# A nanobody against a peptidase C39-like domain-containing protein

Target sequence: MTGVNMRFEFYNENPAGRNVGDCTVRAISKALGQSWDATYWNLCIEGNLLKDMPSSNAVWGAYLRRQGFERDIVRDDMSVADFATENPHGTYILALSGHVVCVQDSIIYDTWDSGNEIVLYYWMKED

Starting nanobody: EVQLVESGGGLVQAGGSLRLSCVASGIDVDDAYMAWYRQPPGNERDWVATIFGGIKPYADSVKGRFTVSRDNAKNTLYLQMNSLEPEDTATYYCWDYLTNIWGQGTLVTVSS

Here is the predicted structure of the unmutated complex.
């Protein structure tokens, strides 16, 4: 028995098809419905404003706050899969140890099934 | 108060050219991080180009055909659009990063 993993969907919109350290660009581009390139340049703008690396938590967090997202915490030891199950509607950007992933309408969008990874905190935007 | 006003849209034949203007007030275009987006009829808003210091990145679909520029004396951002195609038909918006303010948009229709 084989089938599509309804909780996980492979997602990589890097224009060169590369799988590099671009998880923040990837997750945010999915969450905003925004191209990889537009997301990359907006993170570069925010990084330049804060004089920090575009991939740093301070930079991509500040970018999300400008876009109307708010950060919140989760219970201890909550996995990405648990989060997706408990939050079946909406768009979320989850911070993991060394990684960032988008969960949208119960689906984990990543380059691998990160469902067993532990959520540190998340960003969401009502409407 | 920040305000962005686009103009210069209209009907143009495929292969033609148009220049869009975005007049800003309440911000200084010279120091701004600004972009052009477009929204094709019935579709989501797509990124077109950014102006960010001396850097002017473009979406792949418009590279070589569109040029972003600014005139600091007129506090105006421009989008020069050449070799227009029917797929370029959209409402074009300018946007300021720091304030997250959008203009009202200007409609460009490219006929075949």
């Amino acid at each position: 028995m084989t089938g599509v993993n309804m909780r996980f969907e492979f997602y990589n919109e890097n224009p060169a098809g590369r799988n590099v350290g671009d998880c923040t660009v990837r997750a945010i581009s999915k969450a905003l419905g925004q191209s990889w390139d537009a997301t990359y340049w907006n993170l570069c703008i925010e990084g330049n404003l804060l004089k920090d690396m575009p991939s740093s938590n301070a930079v991509w967090g500040a970018y999300l706050r400008r876009q109307g997202f708010e950060r919140d915490i989760v219970r201890d030891d909550m996995s990405v899969a648990d989060f997706a199950t408990e939050n079946p509607h909406g768009t979320y950007i989850l911070a993991l140890s060394g990684h960032v992933v988008c969960v949208q309408d119960s689906i984990i969008y990543d380059t691998w099934d990160s469902g067993n990874e532990i959520v540190l905190y998340y960003w969401m935007k009502e409407d | 108060e920040v305000q962005l006003v686009e103009s210069g849209g209209g009907l143009v034949q495929a292969g033609g050219s148009l220049r869009l203007s975005c007049v800003a007030s309440g911000i200084d275009v010279d120091d701004a991080y600004m972009a052009w987006y477009r929204q094709p009829p019935g579709n989501e808003r797509d990124w077109v180009a950014t102006i960010f210091g001396g850097i002017k990145p473009y979406a792949d679909s418009v590279k070589g055909r569109f040029t972003v520029s600014r005139d600091n004396a007129k506090n105006t951002l421009y989008l020069q659009m050449n070799s227009l195609e029917p797929e370029d038909t959209a409402t074009y918006y300018c946007w300021d990063y720091l304030t997250n303010i959008w203009g009202q948009g200007t409609l460009v229709t490219v006929s075949s």

The site is mostly helical, covering the target's Asp37 to Leu49 along with Tyr63, Arg66 and Gln67, and includes a loop at Gly33 to Ser35. Hydrophobic Trp41, Ile45 and Leu49 lie among polar and charged neighbors.

All structures and binding effects here are computed predictions; none is a laboratory measurement. Residues are numbered sequentially along each chain, not by an antibody scheme. Mutations are always in the nanobody, and each round is compared with the working design, the best so far.

## The CDRs on the helical face

Round 1 changes Tyr33 to Phe and Pro57 to Leu. Tyr33, in CDR1, rests against the target's Ile45 and Leu49 and hydrogen-bonds to Asn48, while Pro57, in CDR2, meets the target's Trp41. The calculation strongly disfavors the pair and finds no reliable binding position. Losing either the hydroxyl or proline's rigidity could be responsible.

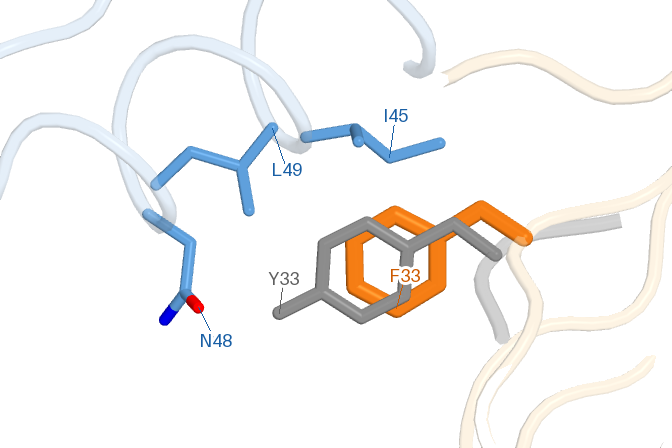
Tyr33 to Phe beside the target's Ile45, Asn48 and Leu49, with the old side chain gray, the new one orange and target residues blue. The close-ups each come from a single predicted structure, whose polar contacts are dashed; only those that persist from model to model count as bonds in the text.

Round 2 combines Phe52 to Tyr, Pro57 to Trp, Trp95 to His and Asn100 to Gln. On the target, Phe52 covers Trp41 and Ile45, Pro57 meets Trp41, Trp95 meets Asn42, and Asn100 grazes Arg66. The modelled interaction gets weaker. Trp57 still reaches the target's Trp41, and Gln100 contacts Arg66 and hydrogen-bonds to Gln67, but the nanobody's Tyr52, His95 and unchanged Ile55 disengage. The lost packing probably outweighs the polar gain.

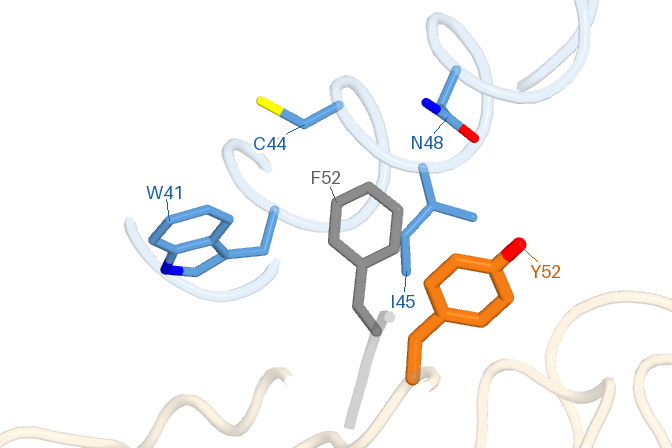
Phe52 to Tyr near the target's Trp41, Cys44, Ile45 and Asn48.

Round 3 makes Tyr33 to Leu, Thr50 to Ala, Tyr97 to Phe and Asn100 to Tyr. Tyr97, in CDR3, nestles among the target's Asn42, Ile45, Glu46, Leu49, Tyr63 and Arg66, hydrogen-bonding to Glu46. Tyr33 also covers the target's Ile45 and Leu49, while Thr50 skims Ile45 and Asn100 skims Arg66. Predicted binding falls sharply, leaving no trustworthy complex. No single mutation can be blamed.

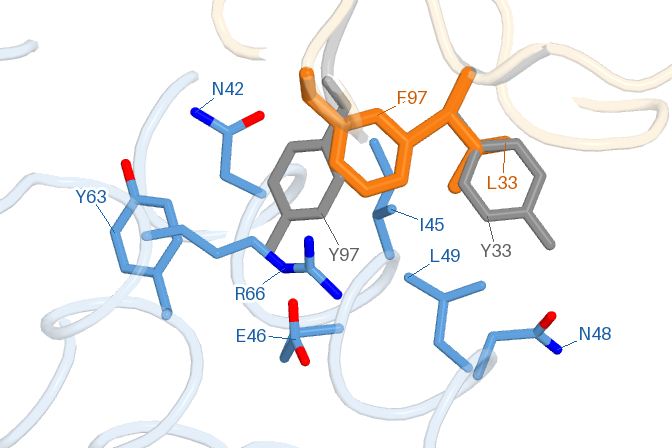
Tyr97 to Phe and Tyr33 to Leu, overlaid on the earlier pose near the target's Ile45, Glu46 and Leu49.

Round 4 tries Trp95 to Ile, at the target's Asn42, and Tyr97 to Arg, in the neighboring pocket. This is predicted to diminish binding greatly, and the placement becomes uncertain. Two aromatic rings are gone, and although arginine could pair with the target's Glu46, it might also repel Arg66.

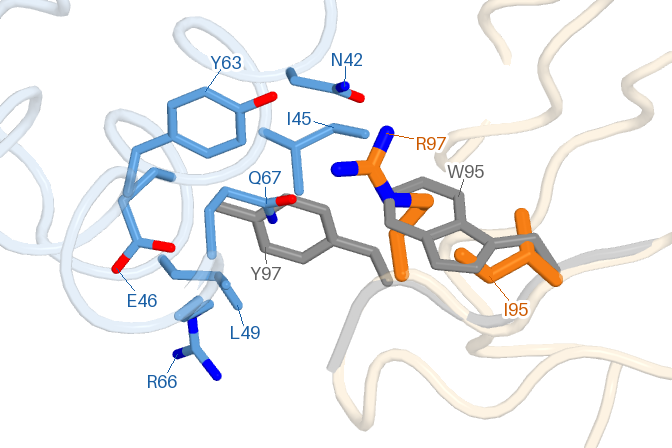
Tyr97 to Arg and Trp95 to Ile, overlaid on the earlier pose near the target's Asn42, Glu46 and Arg66.

Round 5 pairs Tyr97 to Ile, in that same pocket, with Asn100 to Gln, at the edge of the target's Arg66. The modelled interaction gets much weaker, with no settled arrangement. A short, branched side chain may fit poorly where a flat ring lay, though Gln100 could contribute.

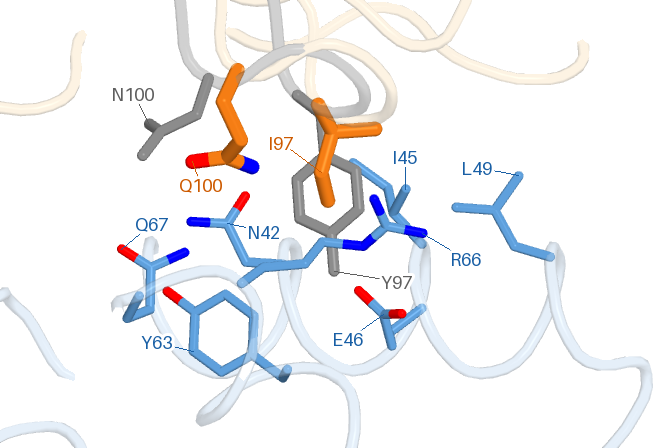
Tyr97 to Ile and Asn100 to Gln near the target's Ile45, Tyr63, Arg66 and Gln67.

## CDR1 and the surroundings of the target's Trp41

Round 6 makes Val29 to His, Asp31 to Leu, Ala32 to Asp and Phe52 to Ile. Only Phe52 has lasting target contacts, with Trp41 and Ile45. Predicted binding is about the same, so the working design stays. Ile52 keeps both partners and adds the target's Cys44, suggesting that a nonaromatic hydrophobe can serve here. Asn100 gains a hydrogen bond to the target's Arg66 backbone, while Tyr97 loses touch with Asn42.

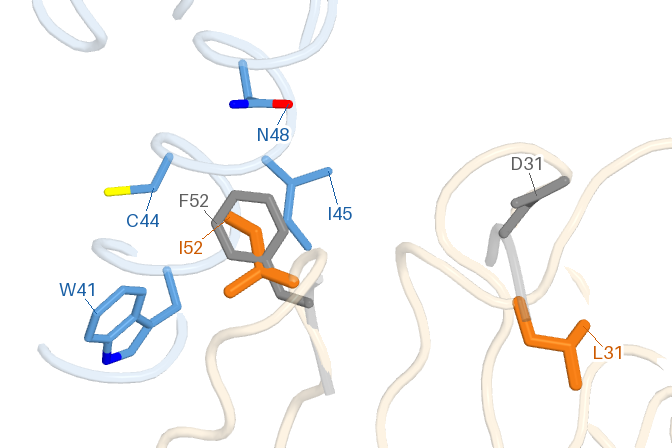
Phe52 to Ile and Asp31 to Leu, with the target's Trp41, Cys44 and Ile45.

Round 7 combines Tyr33 to His, Phe52 to Arg, Ile55 to Leu and Trp95 to Leu. On the target, the first two share Ile45, Phe52 and Ile55 share Trp41, and Trp95 meets Asn42. The set is heavily disfavored by the calculation, and no dependable complex emerges. Placing a charge against hydrophobic side chains is one plausible cost.

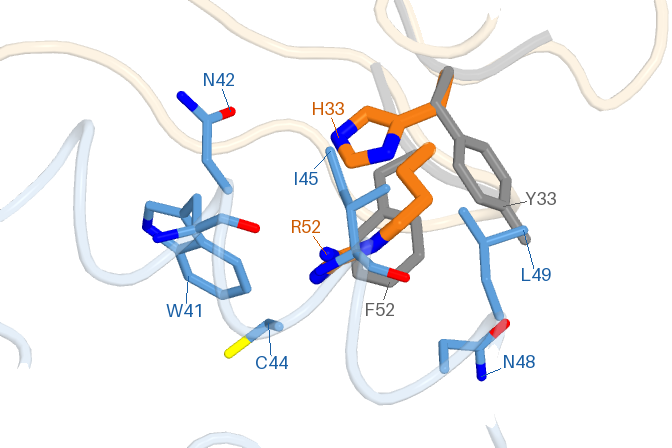
Phe52 to Arg and Tyr33 to His, overlaid on the earlier pose near the target's Trp41, Ile45 and Leu49.

Round 8 repeats Tyr33 to Phe, removing the hydroxyl beside the target's Asn48, with Pro57 to Lys at the target's Trp41. The modelled interaction weakens drastically and the position is unresolved. As in round 1, the two mutations cannot be separated.

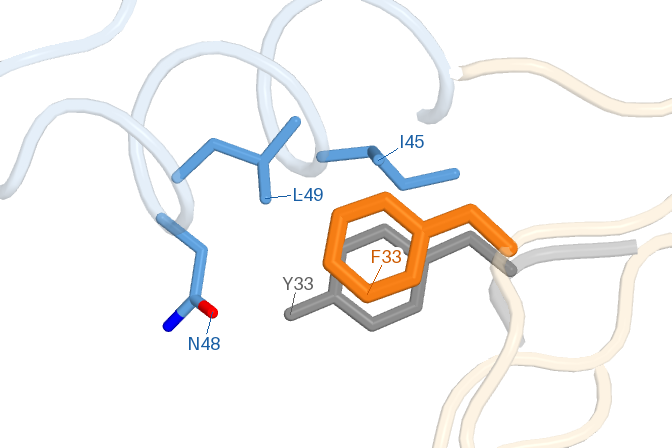
Tyr33 to Phe beside the target's Ile45, Asn48 and Leu49.

Round 9 makes Val29 to Gly, Ala32 to Asp, Gly54 to Glu and Thr99 to Arg, all at positions without persistent target contact. The calculation is essentially indifferent. The new residues also stay clear, which probably explains why even charges are tolerated.

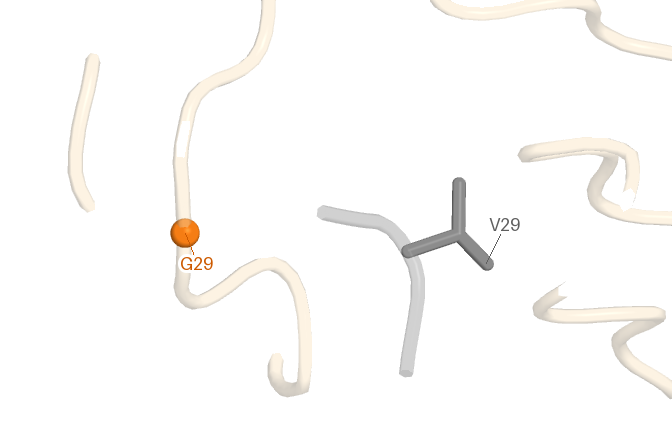
Val29 to Gly, with the old nanobody overlaid on the new pose and no target residue close enough to draw.

Round 10 tries Ala32 to Asn, Phe52 to Ile, Gly54 to Glu and Thr99 to Ser. Of these, only Phe52 engages the target, at Trp41 and Ile45. Predicted binding holds level, and nothing is carried forward. Ile52 preserves both contacts, again apparently an adequate substitute, and the nanobody's framework Tyr37 gains a hydrogen bond to the target's Gln34.

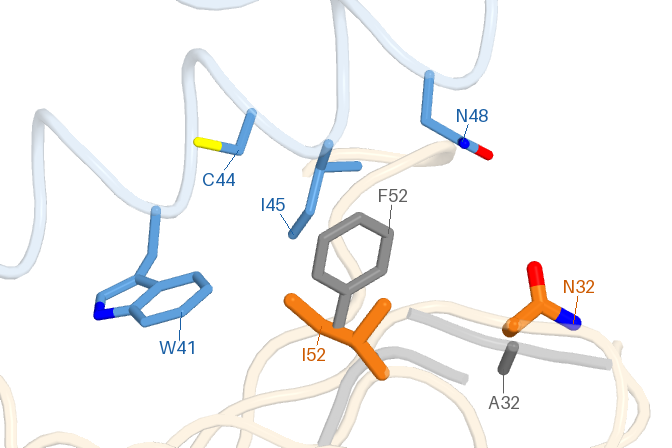
Phe52 to Ile and Ala32 to Asn, with the target's Trp41, Cys44 and Ile45.

## The target's Asn48 and the pocket beside Glu46

Round 11 pairs Gly53 to Leu, at a position with no lasting contact, with Tyr97 to Phe, at the ring hydrogen-bonded to the target's Glu46. The pair is predicted to boost binding and enters the working design. Phe97 keeps the pocket contacts without that bond, and Leu53 brushes the target's Asn48. The nanobody's Tyr37 bonds to the target's Gln34, while Tyr33 loses its bond to Asn48. The ring at 97 seems to matter more than its hydroxyl, but neither mutation can take sole credit.

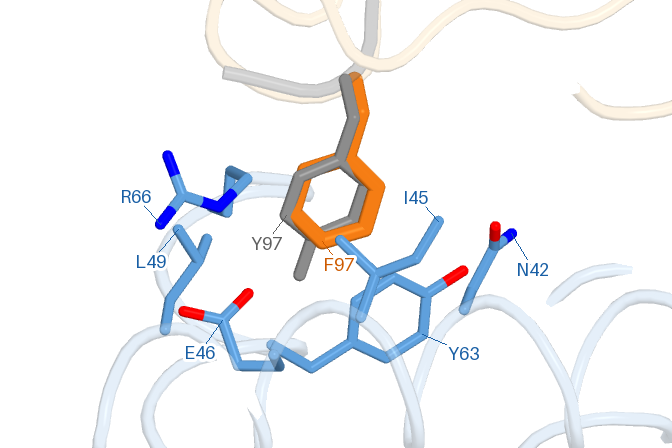
Tyr97 to Phe among the target's Asn42, Ile45, Glu46, Leu49, Tyr63 and Arg66.

Round 12 makes Tyr33 to Phe, Thr50 to Val, Phe52 to Tyr and Leu53 to Asp. The first three gather around the target's Ile45, and Leu53 grazes its Asn48. The calculation strongly disfavors the variant and cannot place it reliably. Added polarity at 52 and 53 may hurt. Tyr33's bond to the target's Asn48 is already absent, so its loss is no explanation.

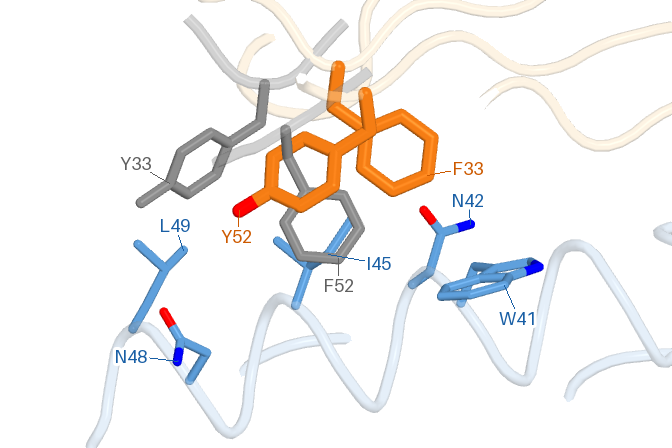
Tyr33 to Phe and Phe52 to Tyr near the target's Trp41, Ile45 and Leu49.

Round 13 tries Phe52 to Leu, over the target's Trp41 and Ile45, and Phe97 to Tyr, in the pocket. The mutations are predicted to diminish binding. Hydrogen bonds return from Tyr97 to the target's Glu46 and from Tyr33 to its Asn48, but Leu52 reaches only Ile45. The bonds may not compensate for losing the target's Trp41, a contact Ile52 retains in rounds 6 and 10.

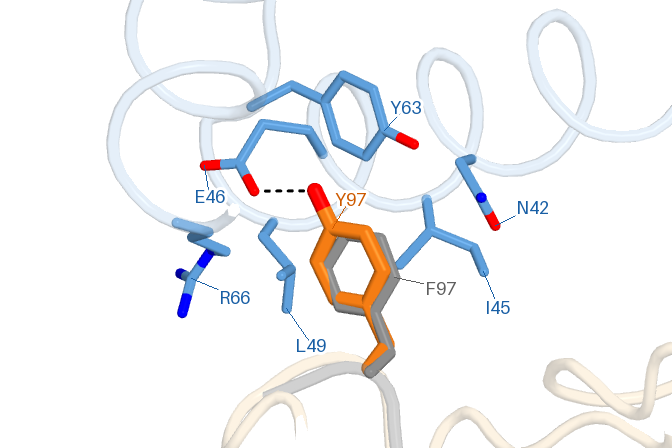
Phe97 to Tyr among the target's Ile45, Glu46, Leu49 and Tyr63.

Round 14 makes Leu53 to Phe, at the fringe of the target's Asn48, and Phe97 to His, in the pocket. The modelled interaction is little changed, and the working design stands. Phe53 lies more fully against the target's Asn48, to which Tyr33 bonds again. His97 hydrogen-bonds to the target's Glu46 and keeps Asn42, Ile45 and Tyr63, but gives up Leu49 and Arg66. Gains and losses may cancel.

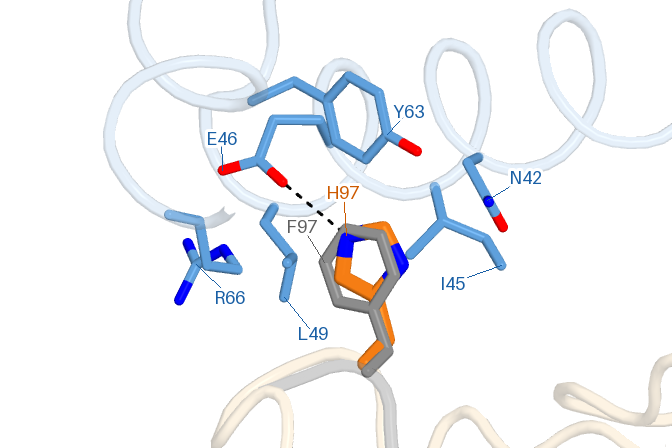
Phe97 to His near the target's Asn42, Ile45, Glu46 and Tyr63.

## The flanks of the interface

Round 15 pairs Pro57 to Asp, against the target's Trp41, with Asn100 to Ser, lightly touching its Arg66 and Gln67. Predicted binding drops steeply, with no credible placement. Aspartate is probably a poor partner for the indole ring, though the serine's effect is unknown.

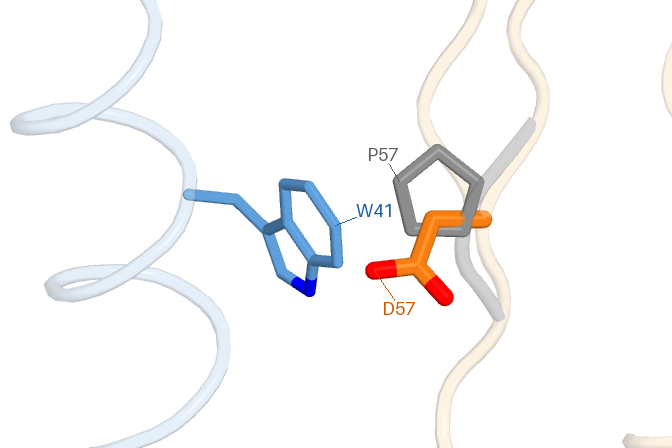
Pro57 to Asp, overlaid on the earlier pose beside the target's Trp41.

Round 16 combines Ile55 to Leu, Trp95 to Tyr, Leu98 to Glu and Asn100 to Phe. On the target, Ile55 meets Trp41, Trp95 meets Asn42, Leu98's backbone hydrogen-bonds to Arg66, and Asn100 skims Arg66 and Gln67. The modelled interaction gets far weaker. Without a dependable structure, contacts cannot identify the cause.

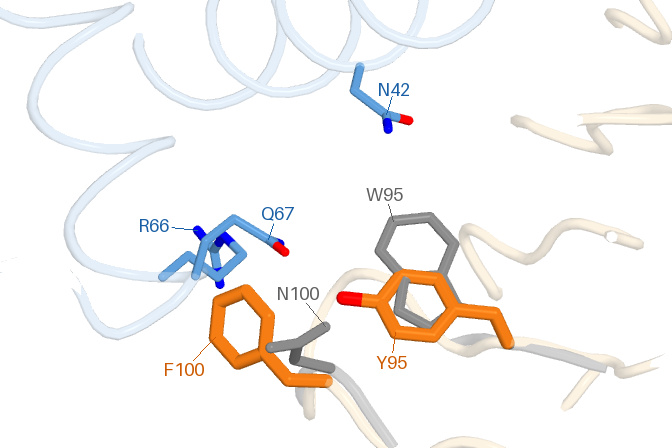
Trp95 to Tyr and Asn100 to Phe, overlaid on the earlier pose near the target's Asn42, Arg66 and Gln67.

Round 17 changes the pocket-filling Phe97 to Asp, and Leu98 to Ile where the backbone bonds to the target's Arg66. The calculation disfavors this by a wide margin, leaving the arrangement uncertain. Aspartate probably underfills the pocket and brings a like charge near the target's Glu46.

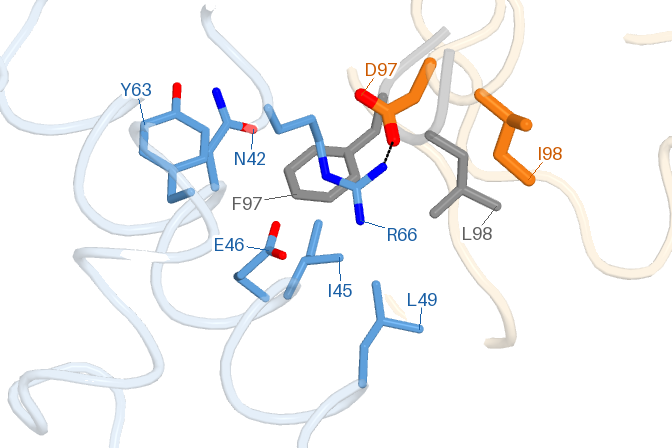
Phe97 to Asp and Leu98 to Ile near the target's Ile45, Glu46 and Arg66.

Round 18 makes Asp28 to Thr, Val29 to Asp, Asp31 to Leu and Ala32 to Asn, all CDR1 positions without stable target contact. The set is favored by the calculation and joins the working design. None of the new residues engages the target, but Phe52 now also reaches the target's Cys44 and Asn48. An indirect effect through loop shape is possible; the contacts do not establish it.

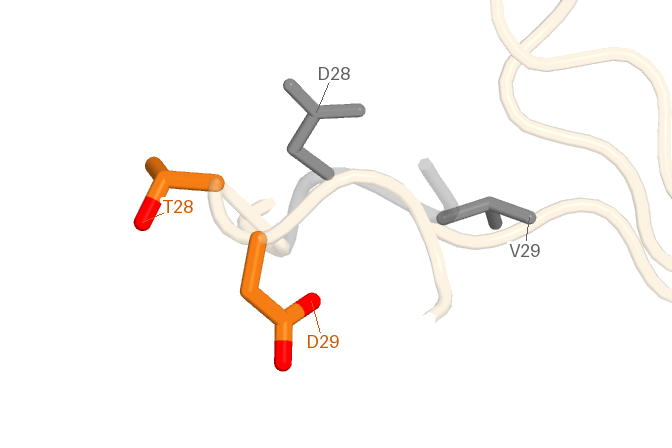
Asp28 to Thr and Val29 to Asp, with no target residue close enough to draw.

Round 19 tries Phe52 to Ile, Pro57 to Thr, Leu98 to Trp and Asn100 to Tyr. On the target, Phe52 spans Trp41, Cys44, Ile45 and Asn48, Pro57 meets Trp41, and Leu98 and Asn100 form backbone-involving hydrogen bonds with Arg66. Binding is predicted to diminish severely, and no convincing complex forms. Earlier tolerance of Ile52 points toward the other mutations, although Phe52 now has more contacts to lose.

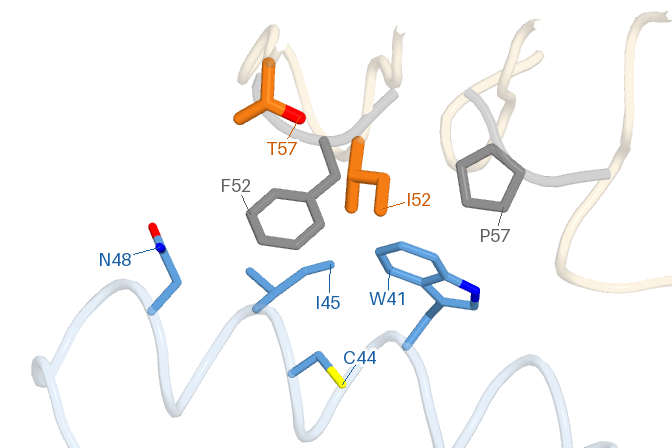
Phe52 to Ile and Pro57 to Thr near the target's Trp41, Cys44, Ile45 and Asn48.

## What the predictions favor at this site

The best design overall comes from round 18 and carries Asp28 to Thr, Val29 to Asp, Asp31 to Leu, Ala32 to Asn, Gly53 to Leu and Tyr97 to Phe. The calculation favors it greatly over the start, with moderate confidence in the interface.

Final nanobody: EVQLVESGGGLVQAGGSLRLSCVASGITDDLNYMAWYRQPPGNERDWVATIFLGIKPYADSVKGRFTVSRDNAKNTLYLQMNSLEPEDTATYYCWDFLTNIWGQGTLVTVSS

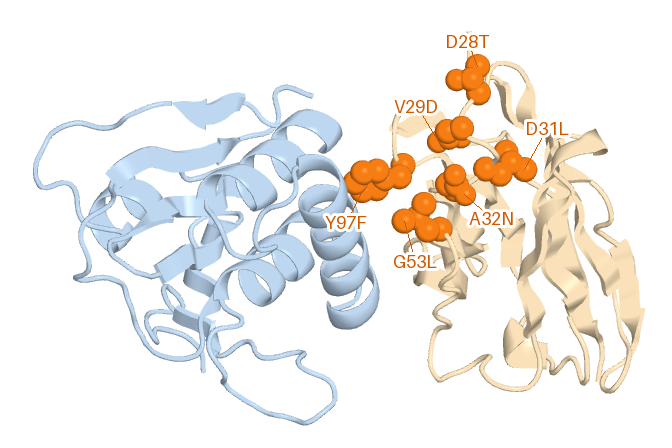
The final complex, with the target pale blue, the nanobody pale orange and side chains that differ from the start as orange spheres.

The predictions favor hydrophobic cover for the target's Trp41 and Ile45. The nanobody's Trp47, Phe52, Ile55 and Pro57 surround the tryptophan, while Tyr33 covers the target's Ile45 and Leu49. Position 52 suits Phe and sometimes tolerates Ile. Position 97 favors a flat ring in the pocket beside the target's Glu46 and Tyr63: Phe, Tyr and His all fit, and the hydrogen bond to Glu46 appears optional.

At the edges, Trp95 meets the target's Asn42, Tyr37 hydrogen-bonds to its Gln34 and Asn42, and Leu98 and Asn100 bond to its Arg66. The nanobody's Asp60 remains near the target's Asp37, an untested like-charge pairing. Positions 28, 29, 31 and 32 offer room for variation.

The predictions argue against charged residues at 52, 57 or 97, and against removing the ring at 97. Every variant replacing Tyr33, Ile55, Pro57, Trp95, Leu98 or Asn100 is disfavored, always alongside other mutations, so keeping them is prudent even though their individual importance is unproven.